Target: Pyridoxamine 5'-phosphate oxidase N-terminal domain-containing protein

Target sequence: MRRNNALMQQRPSERLQKSLDTALQRGTSVVLATVSADGTPSTAFCTWVISTGPQTIALALDSRGTAYRNIASENRLVAIEVLADNLILSVRARASIIKTQLRSVPFPCALVEAAVIDVRDHGVRGVHFSAPHYVFPDGKDHRAEVERSIFEELREIQPGAER

Starting binder, a nanobody: EVQLQESGGGLVQAGGSLRLSCAASGSTDSIDIMGWYRQAPGKQREVVAVIDRGGSANYVDSVKGRFTISRDNAKNTVYLQMNSLKPEDTAVYYCNVLFDDGDGRMEWGKGTLVTVSS

Structure prediction before any mutation:
């Protein structure tokens, strides 16, 4: 019985997929893990991340950063740790560069799509935790407007439509 | 306070080339990113190319391989070499600077018209 279950291909549960979609609405903190050509892992802290459809995640990445360079060098298997209040999800995914430069932001910034391979619950039973959060200080309305423009462009991506 | 002076726009036939220049003057020490945007009639203003202080450049896909951005930090000037121009490149081109102050503050040029005839 257990051997048969171990031979079955694991797929994200409907519950975990719904949790992922709900968590990745706007500004949820994630850690993106990528691997360089020589096998060296690295991480990036990201908040410009949104679910765009079933098993599809869009990210905006500074194209000068290590995460983007690793993905551009064809090491496209990535991990995404989603850090929401009382919800920690581990996502394995395959990344693709969809746009090398976002239209509406004033710095090097690419659009990356992550096709979800699986989702695992990394929560601890009976434990509550608070996710990292940030707010823009008073007088930083320019940063909030740039962030809004980023999310608008991320939402324009339809899964599979640009292939 | 920073002022941006653009030059180099004009009329060119498809397949031709133009070079845009934009000089920044005033309090330029905190300029981080310089760039070019464009706005065609009835469309949103969009980035064309951006370049940081270290010379790292990035381009929208529609101009990649045809346009080259460069900057001269000593002159606080950004350039856009536009080759293999297409009628779809017709737009007002704006110079933009982003300041290194964490606020996302920008300054814009007044724009220069580029018209590409078929």
């Amino acid at each position: 019985m257990r051997r048969n279950n171990a031979l079955m291909q694991q797929r994200p549960s409907e519950r975990l997929q719904k949790s992922l979609d709900t968590a990745l609405q706007r500004g949820t903190s994630v850690v993106l893990a990528t691997v360089s050509a020589d096998g060296t892992p690295s991480t990036a802290f990201c908040t410009w991340v949104i679910s765009t459809g079933p098993q599809t995640i869009a990210l905006a990445l500074d194209s000068r950063g290590t995460a983007y360079r690793n993905i551009a060098s064809e090491n496209r298997l990535v991990a995404i740790e989603v850090l929401a209040d009382n919800l920690i999800l581990s996502v394995r995914a395959r990344a693709s560069i969809i746009k090398t430069q976002l239209r509406s932001v004033p710095f090097p910034c690419a659009l990356v799509e992550a096709a979800v391979i699986d989702v695992r619950d990394h929560g601890v039973r009976g434990v509550h935790f608070s996710a990292p959060h940030y707010v823009f200080p008073d007088g930083k309305d320019h940063r909030a407007e740039v962030e809004r423009s980023i999310f608008e462009e991320l939402r324009e991506i339809q899964p599979g439509a640009e292939r | 306070e920073v002022q941006l002076q653009e030059s180099g726009g004009g009329l060119v036939q498809a397949g031709g080339s133009l070079r845009l220049s934009c000089a920044a003057s005033g309090s330029t020490d905190s300029i981080d990113i310089m760039g070019w945007y464009r706005q065609a009639p009835g469309k949103q203003r969009e980035v064309v190319a951006v370049i940081d202080r270290g010379g790292s450049a990035n381009y929208v896909d529609s101009v990649k391989g045809r346009f080259t951005i460069s900057r001269d930090n000593a002159k606080n000037t950004v350039y856009l070499q536009m080759n293999s121009l297409k009628p779809e490149d017709t737009a007002v081109y704006y110079c933009n600077v982003l300041f290194d102050d964490g606020d996302g503050r920008m300054e814009w040029g007044k724009g220069t018209l580029v018209t590409v005839s078929s």

Nothing here has been tested at the bench: the structures are computed, and each effect is called from a structure prediction model's own scoring of the interface.

### Variant 1: Leu98 and Gly102

Problem: Counting residues straight along the chain, Leu98 and Gly102 both sit in the binder's CDR3. What does L98R+G102D do to the starting design?

Solution: It ranks far worse, so the start remains the best design so far. Leu98 rests against the target's Pro106 and Phe107, and Gly102 makes a backbone H-bond to the target's Arg143. Neither new side chain is placed reliably. Probably a charged arginine suits that greasy patch poorly, though the pair cannot be separated.

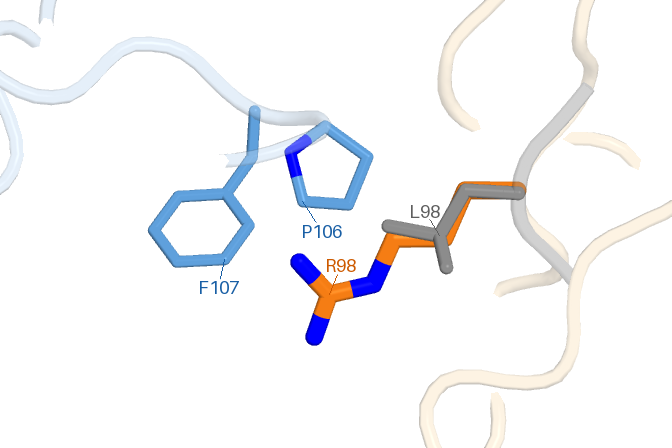
Close-up of L98R near target residues Pro106 and Phe107, with the old side chain gray, the new one orange and the target's residues blue. Here and below, any dashes link polar atoms that lie close in one sampled model; the text counts only contacts that most of the models share.

### Variant 2: Asn58 and Asp103

Problem: Asn58 lies in CDR2 and Asp103 in CDR3. Can both become larger and uncharged, as N58M+D103Y?

Solution: Binding is predicted to diminish sharply, and the swaps are dropped. Asn58 H-bonds to the target's Ser63 and Gln101 and to the backbone of Thr100, while Asp103 lies against Lys140. The model finds no dependable position for either replacement. A likely cost is polarity: methionine's side chain cannot replace asparagine's H-bonds.

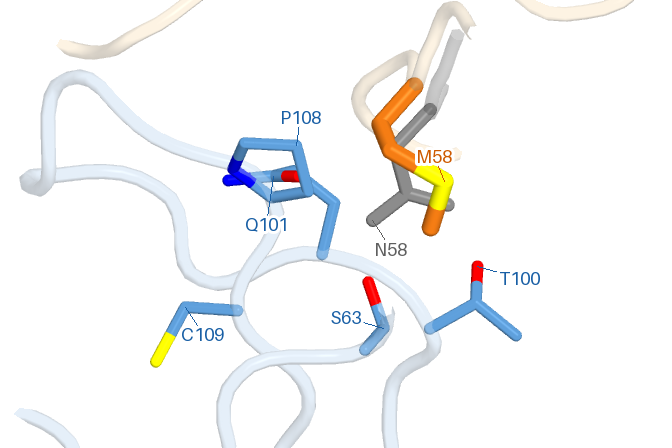
Close-up of N58M with target residues Ser63, Thr100, Gln101, Pro108 and Cys109.

### Variant 3: Ser56 and Asn58

Problem: Suppose position 58 receives a side chain that is bulky but still has a polar group, while its CDR2 neighbor changes too. How does S56N+N58Y fare?

Solution: This variant ranks worse, and the best design so far is unchanged. Ser56 originally touches the target's Arg64, and Asn58 has the polar contacts just described. Both new side chains are left without a trustworthy placement. Tyrosine's size may be the difficulty at 58, but the change at 56 could contribute.

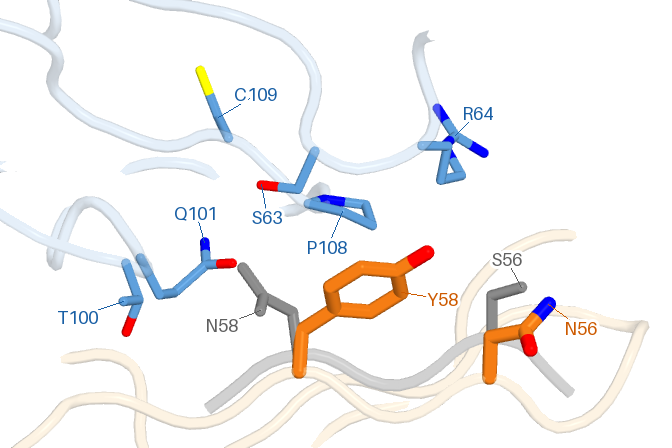
Close-up of S56N and N58Y with target residues Ser63, Arg64, Thr100, Gln101, Pro108 and Cys109.

### Variant 4: Asp32, Ile33 and Arg105

Problem: D32E and R105K preserve charge, while I33F enlarges a greasy CDR1 side chain. Do D32E+I33F+R105K, in CDR1 and CDR3, matter together?

Solution: Hardly: the variant ranks level with the best design so far and does not replace it. Phe33 keeps Ile33's contact with the target's Phe107 and adds Arg64 and Pro108. Lys105 rests on His142, which Arg105 only grazes, and residue 32 has no steady contact either way. Asp103 gains H-bonds to the backbone of Asp141 and His142, but Gly102 loses its bond to Arg143. The gains and losses may offset one another.

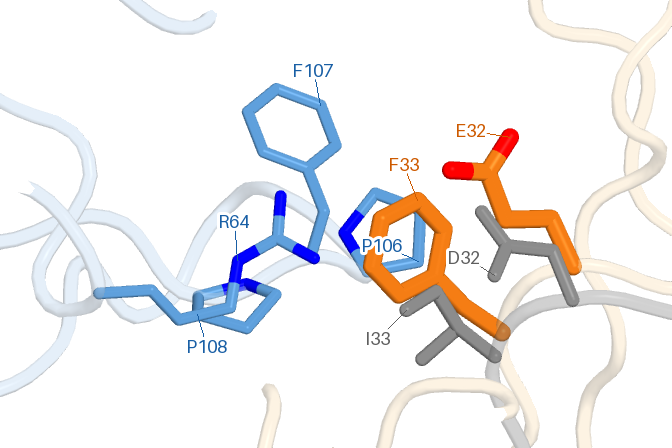
Close-up of D32E and I33F with target residues Arg64, Pro106, Phe107 and Pro108.

### Variant 5: Asp52 and Asp101

Problem: What if two acidic residues lose their charge, one in CDR2 and one in CDR3, as D52G+D101N?

Solution: The modelled interaction gets weaker, so both aspartates stay. Asp52 forms a salt bridge with the target's Arg64; Asp101 makes only slight contact with Lys140. The predicted placement of the new residues is too uncertain to read. Still, glycine has no charge to offer Arg64, which plausibly explains part of the loss.

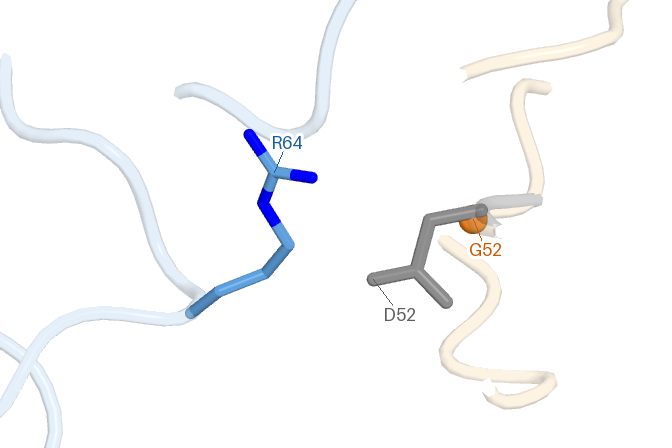
Close-up of D52G beside target residue Arg64.

### Variant 6: Ile33 and Asp103

Problem: I33L is a modest reshaping in CDR1, whereas D103A trims a charged CDR3 side chain to a stub. What does I33L+D103A do?

Solution: There is a large predicted loss, and neither swap is carried forward. Ile33 touches the target's Phe107, and Asp103 touches Lys140. No firm contacts can be read for their replacements. Since leucine is as greasy as isoleucine, the missing negative charge near Lys140 is the likelier culprit, but this variant does not isolate it.

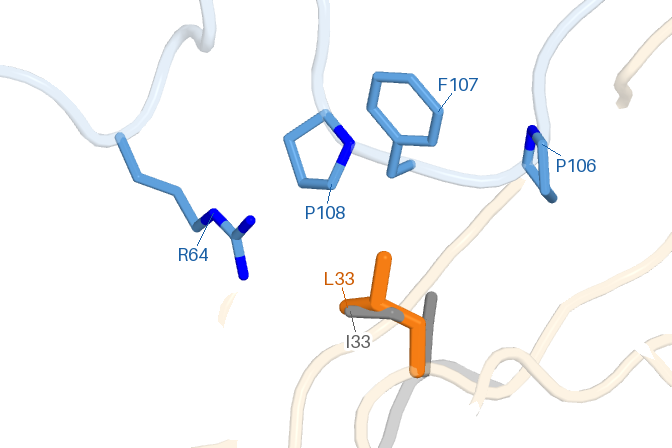
Close-up of I33L with target residues Arg64, Pro106, Phe107 and Pro108.

### Variant 7: Leu98 and Gly102

Problem: Leu98 can stay greasy but become aromatic, while Gly102 becomes rigid. Does CDR3 accept L98F+G102P?

Solution: It ranks far worse than the best design so far, which keeps its place. Leu98's contacts with Pro106 and Phe107 and Gly102's backbone bond to Arg143 give way to poses too unsure to interpret. Proline lacks the backbone N–H of other residues and is stiff, so it may disturb the loop; phenylalanine's share is unknown.

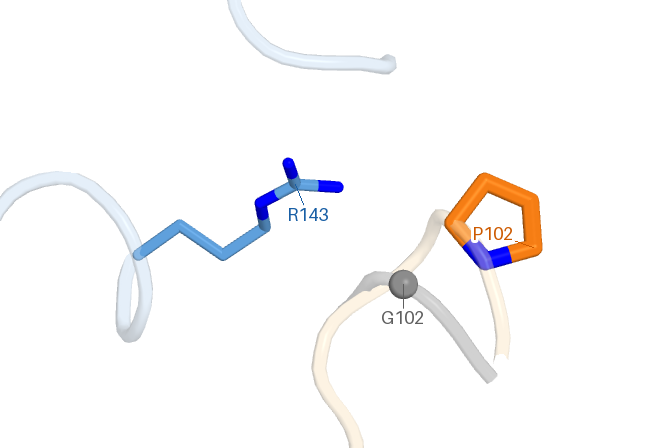
Close-up of G102P near target residue Arg143.

### Variant 8: Asn58 and Leu98

Problem: Threonine is a smaller polar choice for position 58 in CDR2. What happens when it joins phenylalanine in CDR3, as N58T+L98F?

Solution: The predicted binding is worse, and the swaps are set aside. Thr58 keeps an H-bond to the target's Gln101 and contact with Pro108, but loses the bonds to Ser63 and the Thr100 backbone. Phe98 still reaches Pro106 and Phe107, as leucine does. The thinner polar network at 58 is a reasonable explanation, though not a proven one.

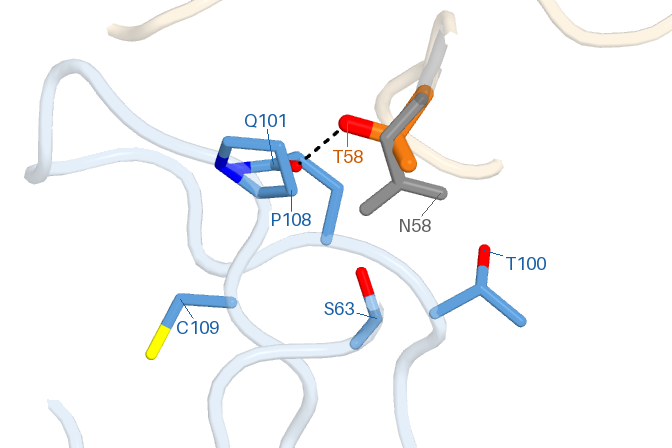
Close-up of N58T with target residues Ser63, Thr100, Gln101, Pro108 and Cys109.

### Variant 9: Asp52 and Gly102

Problem: D52N removes charge but nearly preserves size, and G102A adds just a methyl group. Is D52N+G102A, spanning CDR2 and CDR3, gentle enough?

Solution: No; the variant ranks far worse and is not kept. Asp52's salt bridge to the target's Arg64 and Gly102's backbone bond to Arg143 are the contacts at stake, and the new ones cannot be modelled with confidence. Asparagine is close in shape but neutral, which suggests that charge matters at 52. Alanine's part remains open.

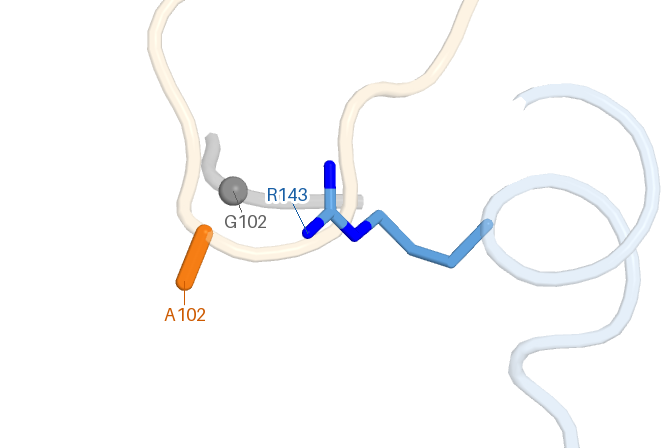
Close-up of G102A near target residue Arg143.

### Variant 10: Asp52, Tyr59 and Gly104

Problem: Two swaps fall in CDR2 and one in CDR3: D52G+Y59N+G104P. How does the interface respond?

Solution: The modelled interaction gets much weaker, leaving the best design so far in place. Asp52 pairs with the target's Arg64, Tyr59 H-bonds to Thr100 through its backbone, and Gly104 only grazes His142 and Arg143. None of the three replacements settles into a clear pose. Loss of charge at 52 again fits, without accounting for the whole drop.

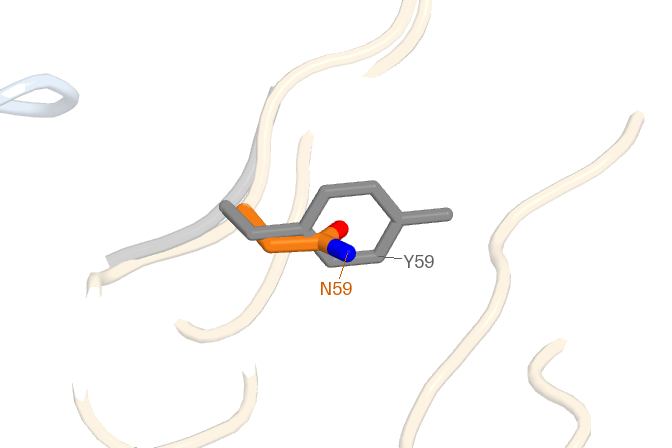
Close-up of Y59N, with no target residue near enough to be drawn.

### Variant 11: Ile33 and Gly104

Problem: What if two positions, one in CDR1 and one in CDR3, receive large aromatic side chains, as I33F+G104W?

Solution: This ranks better and becomes the best design so far. Trp104 covers the target's Trp48, Phe107, Arg143 and Val146, where glycine has little to offer. Phe33 touches Arg64, Phe107 and Pro108, and Asp103 gains H-bonds to the backbone of Asp141 and His142. The broad aromatic surface at 104 probably helps, since I33F also appears in variant 4 without a net gain.

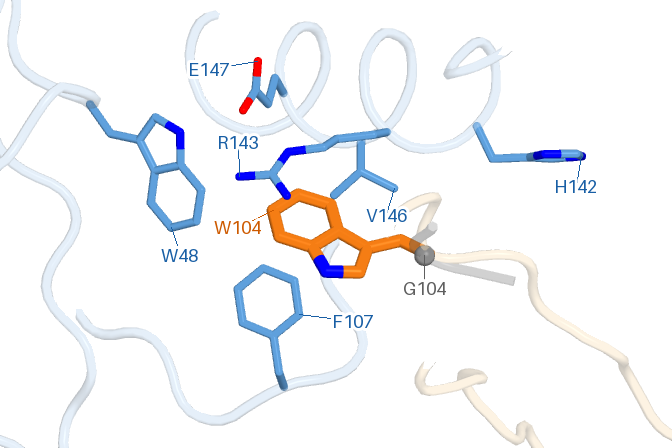
Close-up of G104W with target residues Trp48, Phe107, His142, Arg143, Val146 and Glu147.

### Variant 12: Asp29, Phe33 and Trp104

Problem: Starting now from the design with Phe33 and Trp104, what does D29S+F33I+W104Y do? The first two swaps are in CDR1, the third in CDR3.

Solution: It is predicted to boost binding, and all three swaps are carried forward. Tyr104 gives up Trp48 but keeps the target's Phe107, Arg143 and Val146, adding an H-bond to Arg143. Ile33 returns to touching Phe107 alone, and residue 29 has no steady contact before or after. Tyrosine's mix of ring and polar group may suit this spot, though the gain is shared by three swaps.

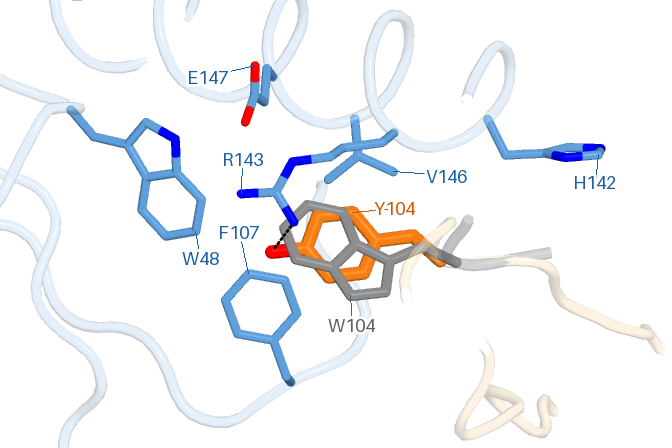
Close-up of W104Y with target residues Trp48, Phe107, His142, Arg143, Val146 and Glu147.

### Variant 13: Asp103, Tyr104 and Arg105

Problem: Three neighbors in CDR3 change together: D103G+Y104N+R105L. Can a smaller, less charged stretch do the same work?

Solution: The variant ranks far worse, so the trio is rejected. Asp103 had H-bonds to the backbone of the target's Asp141, His142 and Arg143; Gly103 merely brushes Lys140 and His142. Asn104 still bonds to Arg143 but no longer touches Phe107 or Val146, while Leu105 stays against His142. Losing both the acid and the aromatic ring plausibly hurts.

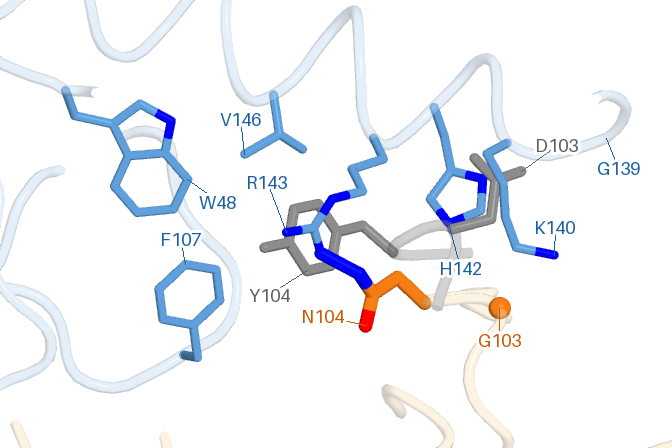
Close-up of D103G and Y104N with target residues Trp48, Phe107, Gly139, Lys140, His142, Arg143 and Val146.

### Variant 14: Tyr59, Asn96 and Tyr104

Problem: Does tryptophan work at 104 in this new setting, alongside a CDR2 swap and another in CDR3? The variant is Y59H+N96D+Y104W.

Solution: A large predicted loss follows, and the best design so far stands. Trp104 now meets the target's Pro106, His142 and Arg143 instead of Phe107 and Val146, and Tyr104's H-bond is gone. His59 loses the backbone bond to Thr100, and Asp96 has no steady contact. Asp103 gains a salt bridge with Lys140 but drops two backbone bonds. The contacts do not show which swap does the harm.

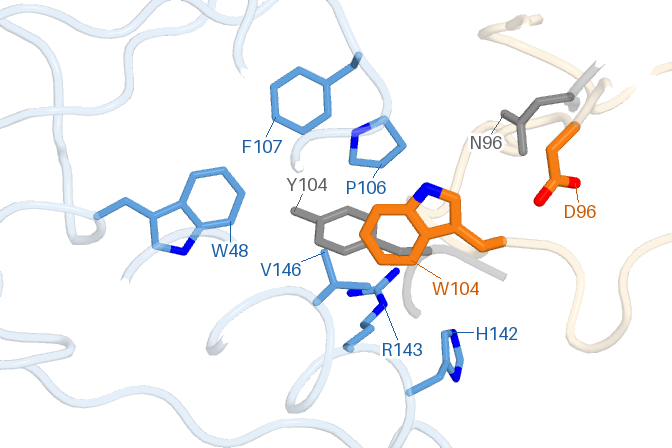
Close-up of N96D and Y104W with target residues Trp48, Pro106, Phe107, His142, Arg143 and Val146.

### Variant 15: Leu98 and Tyr104

Problem: Methionine is long and greasy but not aromatic. Can it stand in for tyrosine within CDR3, as L98F+Y104M?

Solution: It ranks far worse and is not adopted. Met104 touches the target's Trp48, Phe107, Arg143 and Val146, yet has neither the ring nor the H-bond to Arg143. Phe98 keeps leucine's contacts with Pro106 and Phe107. The contact pattern looks full, so the missing aromatic and polar character at 104 is a possible reason, not a demonstrated one.

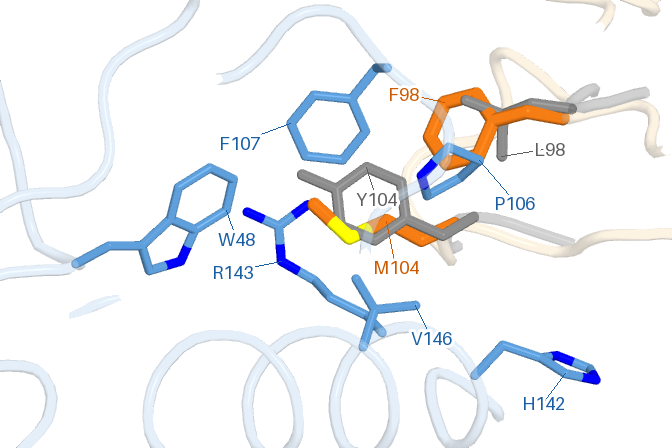
Close-up of L98F and Y104M with target residues Trp48, Pro106, Phe107, His142, Arg143 and Val146.

### The best design overall

The best design is variant 12, which differs from the start by D29S+G104Y and is predicted to bind far better.

Final binder: EVQLQESGGGLVQAGGSLRLSCAASGSTSSIDIMGWYRQAPGKQREVVAVIDRGGSANYVDSVKGRFTISRDNAKNTVYLQMNSLKPEDTAVYYCNVLFDDGDYRMEWGKGTLVTVSS

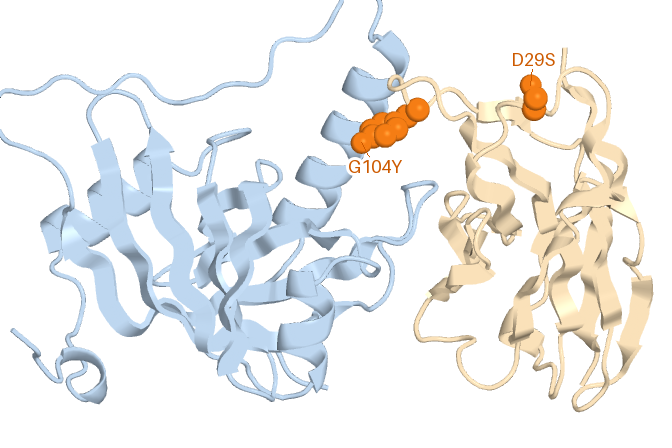
The whole final complex, with the target pale blue, the binder pale orange and the side chains of Ser29 and Tyr104 as orange spheres.

### What this target wants from a binder

The predictions favor a binder that meets a greasy patch ringed by positive charge. At 104, they favor an aromatic side chain, with tyrosine in the best design; proline, asparagine and methionine all appear in losing variants. Tryptophan does well in one setting and poorly in another, so its partners matter.

Acids belong at 52, facing the target's Arg64, and at 103, near Lys140 and the backbone of residues 141 to 143. Every variant that removes either acid loses, though always with other swaps present. Asparagine is the safest choice at 58, where methionine, tyrosine and threonine all accompany losses.

The greasy positions are 33 and 98. Isoleucine and phenylalanine both serve at 33. Leucine is favored at 98: arginine looks unsuitable, and phenylalanine never appears in a winning variant, despite keeping the same contacts. Glycine is best left at 102, although its bond to Arg143 is not essential, since variant 11 improves without it. Avoid discarding acids or polar anchors for bulk, and remember that a full set of contacts does not guarantee a better prediction.